Engineer: The target is segregation and condensation protein B from Alteromonadales.

Target sequence: MSSQKKQKLQINPDQLKQLIEASLFVLGKMVSIKSLKETVLVSFSVTRVKIKAAIEELQQDYQGRGVELVSVAGGYRFQTIEALSPYLQPLWQEKAAKYSRATLETLAVIAYRQPVTRGDIEFVRGVAVSSHTIKSLTDRQWIKTVGHKEVPGRPALYATTTDFLAYFGLERLADLPPLTDTESLEALFSNVNSSSDSNEETGSENTLNTEESTNE

Starting binder sequence: MSESRSDRRRRILREQVRAYLLGLAKAMARSIKRRFRASGGSAAYEPYYDLLFFLDAVFGDEARREFEEFFR

Predicted starting complex, target first:
């Protein structure tokens, strides 16, 4: 039975705002206009223009509060204002996951050598890899099975997920830092302060980079 | 005594694993400042604390504390 066969309901601007606001609150993450239309708004006759206008009104309604509604790549989300970050920081310390060195090494091998079997990981790491380690990474949704190797036993092949990319701040797998032997911990801290890596290194858009003129 | 072929292979592989770990740490550290600006904290603190535990688990408590000082 298809919703295409039913008349769609009308929704007024105030109800539209309320539904969008509640959706963003309940989900606690970025939401696109397309997703809103396909889920919470599926029963309503509403245009993309009206949805965007409602979001803009919500943005104004939240000025001067402890949370703000922001536009991000691909959609919209609520977030806390930056000024409150120092006071909010302790809330996450209780929820932080703890990972063994073995788990982190396994993740790193998968990230750089995927697709790999458990045996491939064990070869590189030089130690057995427990099912608990694989389960931990799978439960966190950082890795997934992407197939099976065509050898006796048909062991699973593992790869990272889109959740891994989002969590580690990568737009795509190719954006993993190159494996140079000159990197140090100090270099990690220096690169965190520089915005140039984030702007210049994404590219494979085209000729390149934003300015095409100087950095190429 | 000279290094055997097996010992050299193990050393090279351990160096590769260390390089992979540094690569992940670099990716996360590069993104954290952008995440704090984009999210105001709510979406950025989980990866921030995971990076602290990552640094502690792999490089030791001193590296964790250096990163905490850097971010203050």
């Amino acid at each position: 039975m298809s919703s295409q066969k039913k008349q769609k309901l009308q929704i007024n601007p105030d109800q539209l705002k309320q539904l969008i606001e509640a959706s963003l609150f309940v989900l606690g993450k970025m939401v696109s206009i397309k997703s809103l239309k396909e889920t919470v708004l599926v029963s309503f006759s509403v245009t993309r223009v009206k949805i965007k206008a409602a979001i803009e009104e919500l943005q104004q309604d939240y000025q001067g509060r402890g949370v703000e509604l922001v536009s991000v790549a691909g959609g919209y989300r609520f977030q806390t204002i930056e000024a409150l970050s120092p006071y909010l920081q302790p809330l996450w310390q209780e929820k932080a996951a703890k990972y063994s060195r073995a788990t982190l090494e396994t993740l790193a091998v998968i990230a750089y050598r995927q697709p790999v079997t458990r045996g491939d990981i064990e070869f590189v790491r030089g130690v057995a890899v427990s099912s608990h380690t694989i389960k931990s990474l799978t439960d966190r949704q950082w890795i997934k099975t992407v197939g099976h190797k065509e050898v006796p036993g048909r062991p699973a092949l593992y790869a990272t997920t889109t959740d891994f990319l989002a969590y580690f701040g990568l737009e795509r797998l190719a954006d993993l830092p190159p494996l140079t032997d000159t990197e140090s911990l100090e270099a990690l801290f220096s690169n965190v302060n520089s915005s140039s890596d984030s702007n210049e290194e994404t590219g494979s858009e085209n000729t390149l980079n934003t300015e095409e003129s100087t950095n190429e | 005594m000279s290094e055997s072929r097996s010992d050299r292979r193990r050393r090279i592989l351990r160096e590769q694993v260390r390089a992979y770990l540094l690569g992940l740490a670099k990716a996360m550290a590069r993104s954290i400042k952008r995440r704090f600006r984009a999210s105001g904290g709510s979406a950025a603190y989980e990866p921030y604390y995971d990076l602290l535990f990552f640094l502690d688990a792999v490089f030791g408590d001193e590296a964790r504390r250096e990163f905490e000082e850097f971010f203050r």

Analyst: All structures and binding outcomes here are computed predictions, not experimental measurements.

Engineer: Does Arg30→Ile in the binder weaken or strengthen binding?

Analyst: It weakens predicted binding. Arg30, in the binder's first helix, rests against target Asp197, while isoleucine finds no steady partner. The binder shifts, and its Ala27 and Asp50 lose their packing with target Leu170 and Tyr167. A long, positive side chain may suit this acidic neighbour better.

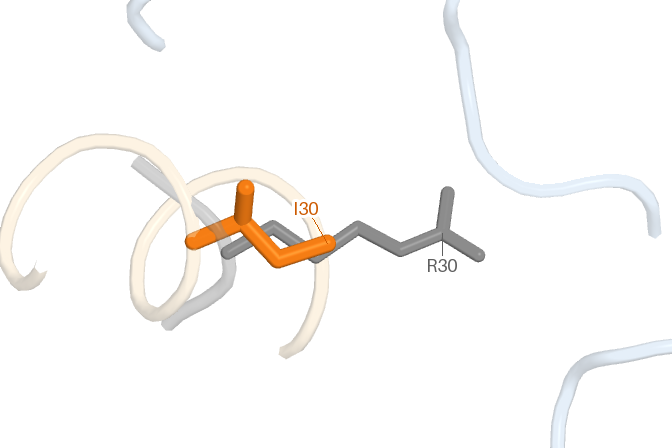
Arg30→Ile, with the old side chain in gray overlaid on the new in orange; target residues, otherwise blue, are too distant to appear. Only one of the repeated predictions is pictured each time, with dashes for its possible hydrogen bonds; the text goes by what most predictions agree on, which may be fewer bonds.

Engineer: How does Tyr20→Asn affect recognition of the target?

Analyst: Predicted recognition suffers badly. From the first helix, Tyr20 lies against target Ala108, Val109, Tyr112, Arg113 and Leu179, and hydrogen-bonds to Arg113. Asparagine keeps only Ala108 and Tyr112. It seems too short to cover this largely hydrophobic patch or reach the arginine.

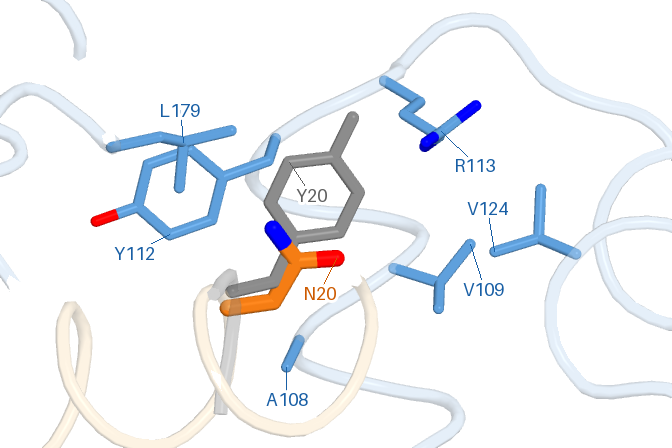
Tyr20→Asn among target Ala108, Val109, Tyr112, Arg113 and Leu179.

Engineer: Briefly, what is the binding consequence of Leu21→Trp + Leu24→Val?

Analyst: A steep predicted decline. Both leucines sit in the first helix, Leu21 against target Leu104, Glu105 and Ala108, and Leu24 against target Leu107, Ala108, Phe164 and Phe168. The mutant cannot be placed reliably, so its contacts are unknown. Tryptophan might crowd one site and valine underfill the other, but their effects cannot be separated.

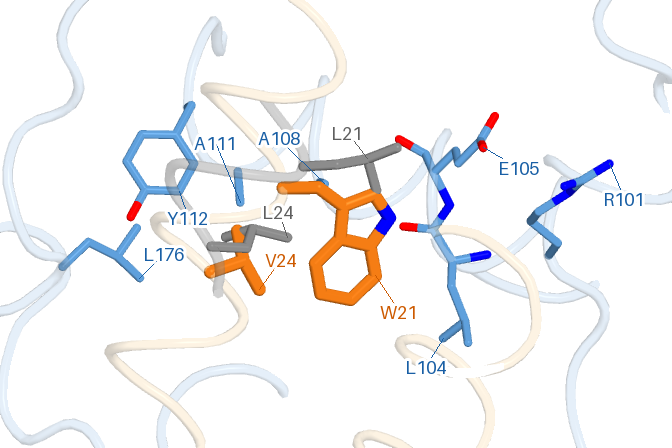
Leu21→Trp + Leu24→Val with target Leu104, Glu105, Ala108 and Tyr112.

Engineer: Does Tyr45→Phe + Phe67→His weaken or strengthen binding?

Analyst: Neither; predicted binding is about steady, so the starting design stays. In the second helix, Tyr45 touches target Ser85, Gln89 and Trp92, while phenylalanine keeps only Trp92. In the third, His67 gives up Phe67's contact with target Phe189, which binder Glu66 also leaves. Binder Leu24 gains target Tyr112 as the pose moves, perhaps offsetting the losses.

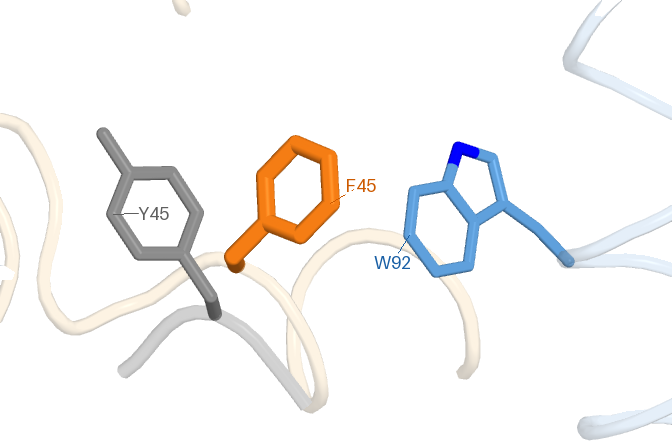
Tyr45→Phe beside target Trp92, with the old binder overlaid on the new pose.

Engineer: What does Glu66→Leu do to recognition?

Analyst: Predicted recognition improves, making this the best design so far and the base for further swaps. Glu66, in the third helix, touches target Phe189, whereas leucine has no steady partner. The binder resettles, bringing its Phe53 onto target Trp92 but losing other contacts, including that of its Phe59 with target Leu185. These exchanges don't clearly explain the gain.

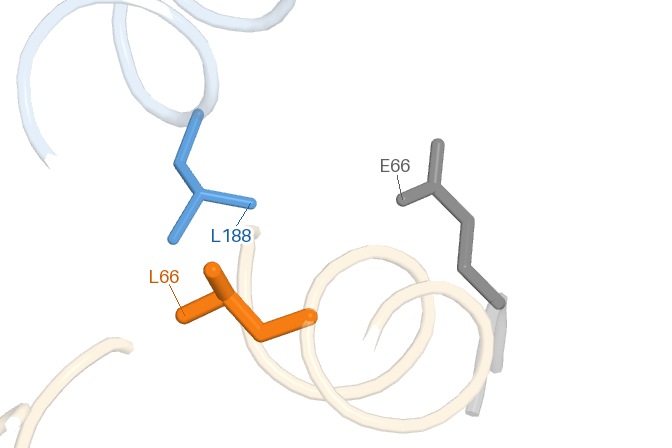
Glu66→Leu with target Leu188, old and new binders superimposed.

Engineer: Sum up the binding consequence of Ala27→Met + Ala38→Asp.

Analyst: A large predicted decline. Both swaps are in the first helix. Met27 keeps alanine's contacts with target Leu170 and Pro177 and adds Asp175, while Asp38 settles against target Ala73, previously only grazed. Binder Lys26 slips off target Pro177. Added bulk or a poorly placed charge could be responsible.

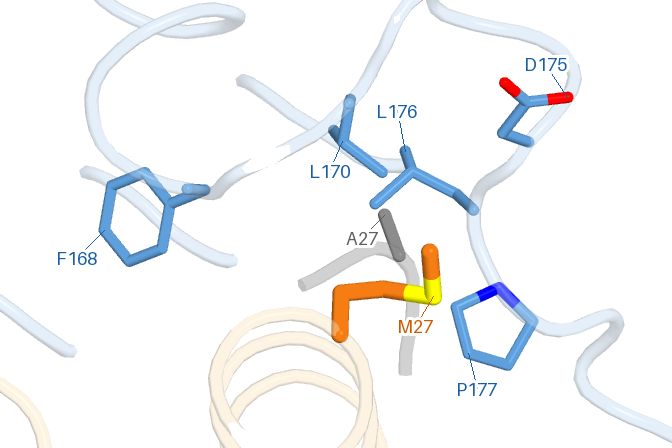
Ala27→Met among target Phe168, Leu170, Asp175 and Pro177.

Engineer: Is binding weaker or stronger with Leu21→Phe?

Analyst: Weaker, in the prediction. Leucine contacts target Leu104, Glu105 and Ala108, but phenylalanine retains only Leu104. The binder moves, gaining some packing elsewhere but losing the hydrogen bond from its Gln16 to target Arg113. The flat, rigid ring probably fits this spot less well than leucine's branched tip.

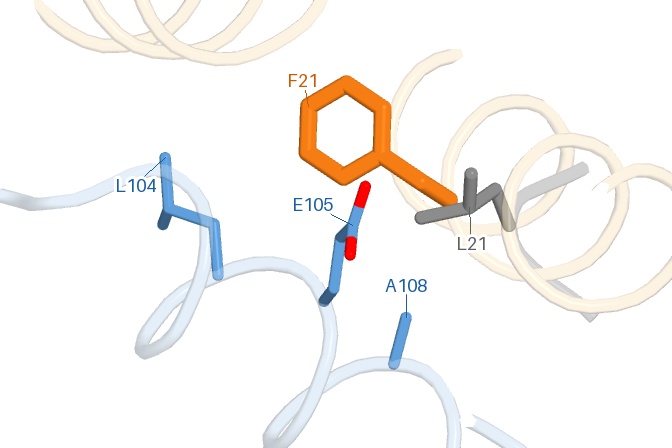
Leu21→Phe beside target Leu104, Glu105 and Ala108.

Engineer: Help me understand the effect of Tyr20→Ala on recognition.

Analyst: Recognition is predicted to suffer. Alanine still touches target Ala108 and Tyr112, but loses Val109, Leu179 and Arg113, hydrogen bond included. Binder Ala27 also leaves target Pro177. As with asparagine, the likely problem is insufficient reach.

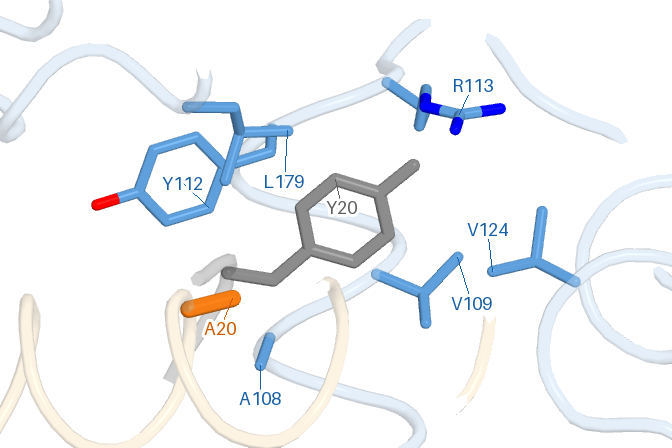
Tyr20→Ala with target Ala108, Val109, Tyr112, Arg113 and Leu179.

Engineer: What happens to binding with Arg10→Phe + Tyr20→Phe?

Analyst: A sharp computed drop. In the first helix, Arg10 has no steady partner, while Phe10 reaches target Arg125 and Gly126. Phe20 keeps target Ala108 and Tyr112 and adds Leu176, but loses Val109, Arg113 and Leu179. Binder Gln16 lets go of target Arg113 too. Tyrosine's hydroxyl may anchor this region, although Phe10 could also be pulling the helix away.

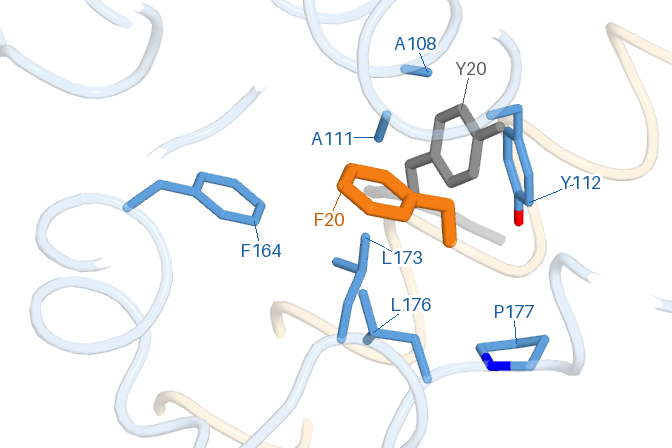
Tyr20→Phe with target Ala108, Tyr112 and Leu176, old and new binders superimposed.

Engineer: Does Arg18→Asp + Tyr20→Leu weaken or strengthen binding?

Analyst: It greatly weakens modelled binding. Arg18, in the first helix, only brushes target Leu185, while aspartate forms a salt bridge with target Arg101. Leu20 preserves tyrosine's packing except with target Arg113, which loses its hydrogen bonds to binder positions 16 and 20. That loss plausibly outweighs the new bridge, though the swaps aren't separated.

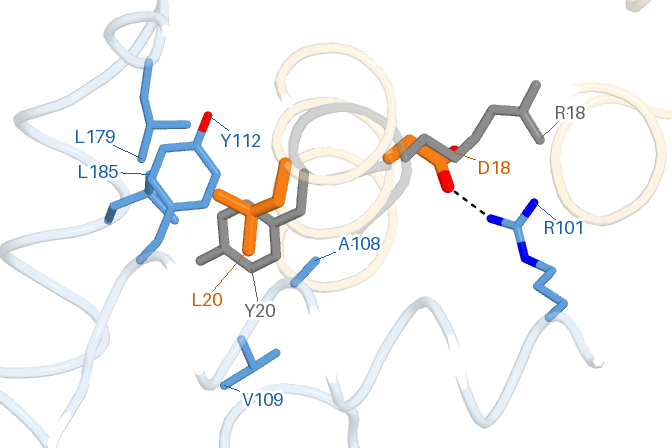
Arg18→Asp + Tyr20→Leu with target Arg101, Ala108, Tyr112 and Leu185, old and new binders superimposed.

Engineer: How well does the binder recognise the target with Ala19→Ile + Ala27→Leu?

Analyst: Far less well, by prediction. Both swaps enlarge small residues in the first helix. Ala19 only skims target Leu179 and Leu185, whereas isoleucine presses against Leu179. Leu27 keeps target Leu170 and Pro177 and adds Phe168, and the binder changes position. Like the methionine mutant, this one gains contacts at position 27 yet fares poorly. A larger side chain there may wedge the helix away from the target, but each mutant carries a second swap, so that remains an inference.

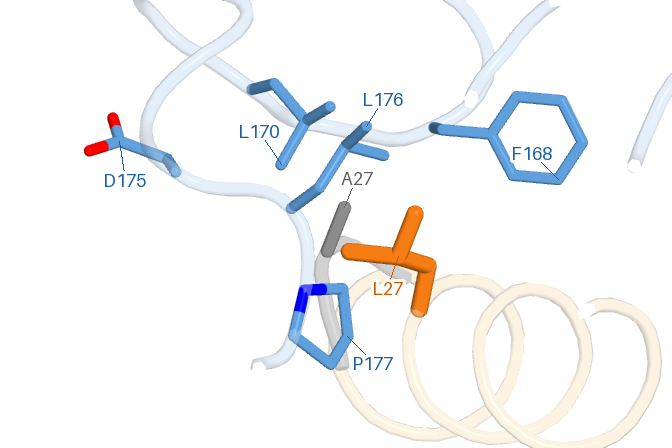
Ala27→Leu among target Phe168, Leu170, Asp175 and Pro177.

Engineer: Describe the binding consequence of Ser39→Gly + Phe53→Asn in brief.

Analyst: A predicted decline. Ser39, in the loop after the first helix, grazes target Val72, while glycine has no lasting contact. In the second helix, Phe53 spreads across target Trp92, Lys95 and Ala96, and asparagine holds only Ala96. A small polar amide is probably a poor substitute for a ring lying against tryptophan and the carbon stem of lysine. Glycine could also loosen the loop, so neither swap can take the blame alone.

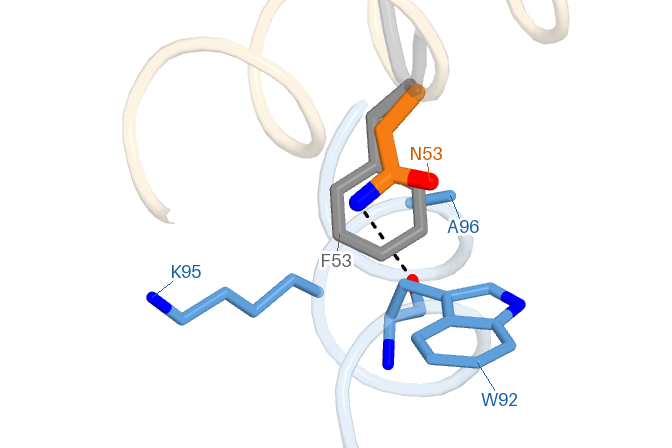
Phe53→Asn with target Trp92, Lys95 and Ala96, old and new binders superimposed.

Engineer: Does Tyr20→Leu + Arg65→Tyr weaken or strengthen binding?

Analyst: It weakens predicted binding severely. Position 65, in the third helix, makes no steady target contact with either side chain. Leu20 again covers target Ala108, Val109, Tyr112 and Leu179, and again the hydrogen bonds from binder positions 16 and 20 to target Arg113 disappear. Every Tyr20 replacement so far loses that arginine, suggesting it matters, though the contacts don't explain why alanine costs less.

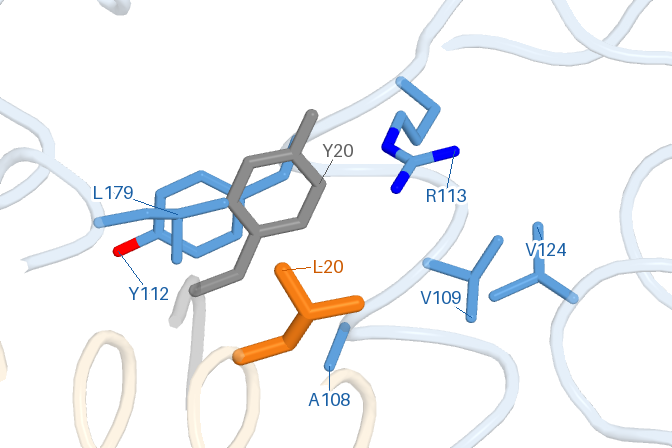
Tyr20→Leu among target Ala108, Val109, Tyr112, Arg113 and Leu179.

Engineer: What effect does Arg35→Glu + Gly40→Ile have on recognition?

Analyst: Modelled recognition suffers heavily. In the best design so far, Arg35, late in the first helix, has no regular partner, and glutamate only brushes target Arg77. Gly40, in the loop, goes from grazing target Val72 to an isoleucine set against target Phe25, Val67, Phe78 and Gln79, and the pose moves. That added packing doesn't account for the decline. One possibility is that the loop needs a backbone shape that glycine adopts easily and branched isoleucine resists, though the charge reversal may contribute too.

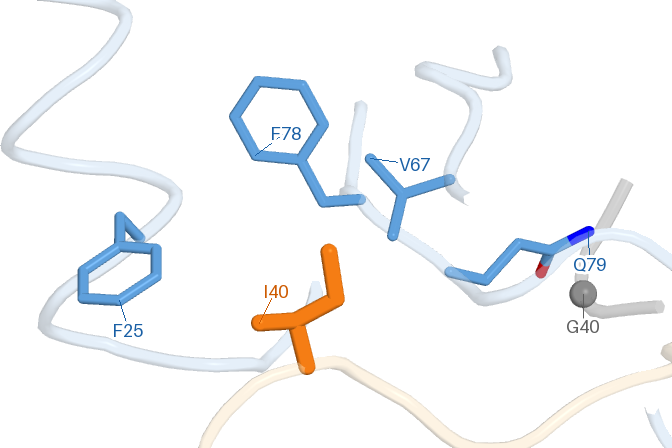
Gly40→Ile with target Phe25, Val67, Phe78 and Gln79, old and new binders superimposed.

Engineer: In short, what is the binding consequence of Lys33→Arg + Phe70→Arg?

Analyst: A predicted improvement, so both swaps join Leu66 in the best design so far. Phe70, in the third helix, touches the target in the starting design but has no steady partner once Leu66 is present. Arg70 forms a salt bridge with target Glu186 and lies against target Phe189. Arginine plausibly suits this site because its charged tip can meet the acid while its long stem rests on the ring.

In the first helix, Lys33 has no lasting contact, and Arg33 just reaches target Leu188 and Val192. As the binder resettles, its Leu22 meets target Glu183 and its Ser39 hydrogen-bonds to target Gln79. Against that, binder Phe53 leaves target Trp92, and binder Arg35 approaches the like charge of target Arg77. The salt bridge is an appealing explanation, but the gain belongs to the pair.

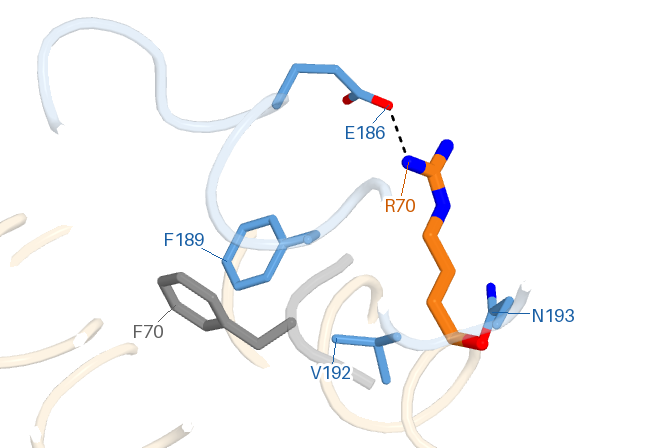
Phe70→Arg with target Glu186, Phe189, Val192 and Asn193, old and new binders superimposed.

Engineer: Does Phe59→Ile weaken or strengthen binding?

Analyst: It greatly weakens computed binding. Phe59, in the second helix, rests on target Leu185, and so does isoleucine, so the local contact doesn't explain the loss. The pose changes, however, taking binder Leu22 off target Glu183 and binder Ala27 off target Leu170. The larger ring may help hold the helices in the arrangement those contacts need.

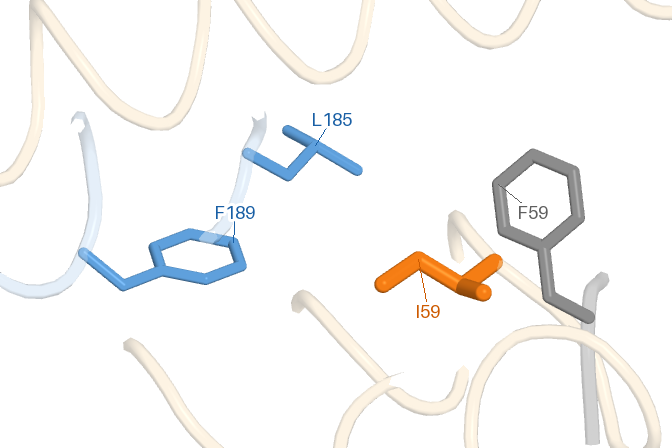
Phe59→Ile with target Leu185 and Phe189, old and new binders superimposed.

Engineer: How does Gly23→Trp affect the binder's recognition of the target?

Analyst: Predicted recognition falls sharply. Gly23, midway along the first helix, lies lightly against target Tyr112, Pro177 and Thr182, while tryptophan engages only Pro177. The binder shifts, and contacts break along the helix: its Leu13 leaves target Phe123, its Gln16 loses the hydrogen bond to target Arg113, and its Lys26 leaves target Pro177. Having no side chain probably lets glycine sit close where a large ring props the surfaces apart.

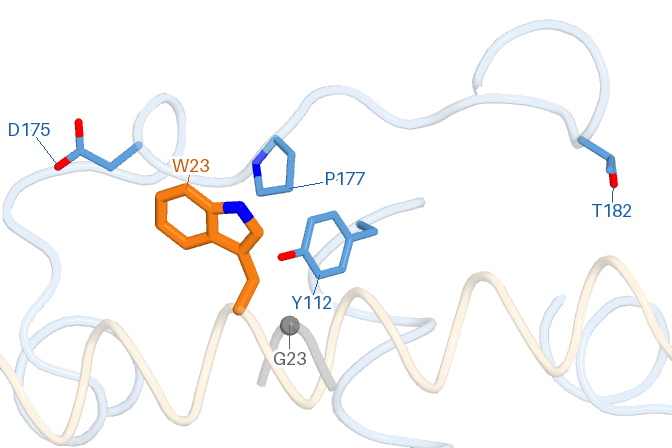
Gly23→Trp among target Tyr112, Asp175, Pro177 and Thr182.

Engineer: Which design is best overall?

Analyst: The one carrying Lys33→Arg + Glu66→Leu + Phe70→Arg. It is predicted to bind far better than the starting design, and its interface is modelled with confidence.

Final binder sequence: MSESRSDRRRRILREQVRAYLLGLAKAMARSIRRRFRASGGSAAYEPYYDLLFFLDAVFGDEARRLFEERFR

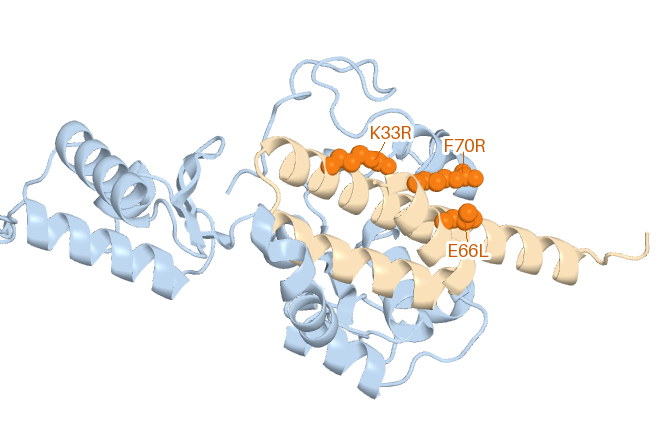
The whole final complex, with the target in pale blue, the binder in pale orange, and binder Arg33, Leu66 and Arg70 as orange spheres.

Engineer: What does this target want from a binder?

Analyst: The predictions favor a closely seated first helix centred on Tyr20, whose ring covers target Ala108, Val109, Tyr112 and Leu179 while its hydroxyl reaches target Arg113. Binder Gln16 bonds to the same arginine. Alongside, they favor leucine at position 21, against target Leu104 and Ala108, and probably at 24, against target Phe164 and Phe168. Small residues appear to matter too: glycine at 23 and, on the less certain evidence of paired swaps, alanine at 27 and glycine at 40.

Elsewhere they favor arginine over isoleucine at binder position 30, phenylalanine at 59 and probably 53, and leucine over glutamate at 66. Arginines at 33 and 70 are favored together, with the latter meeting target Glu186 and Phe189. Positions 45 and 67 look more tolerant.

The predictions argue against replacing Tyr20, putting an aromatic ring at 21, or adding bulk where the binder lies close to the target. They also suggest that a new contact, even a salt bridge, is a poor trade when it comes with losing the hydrogen bonds to target Arg113.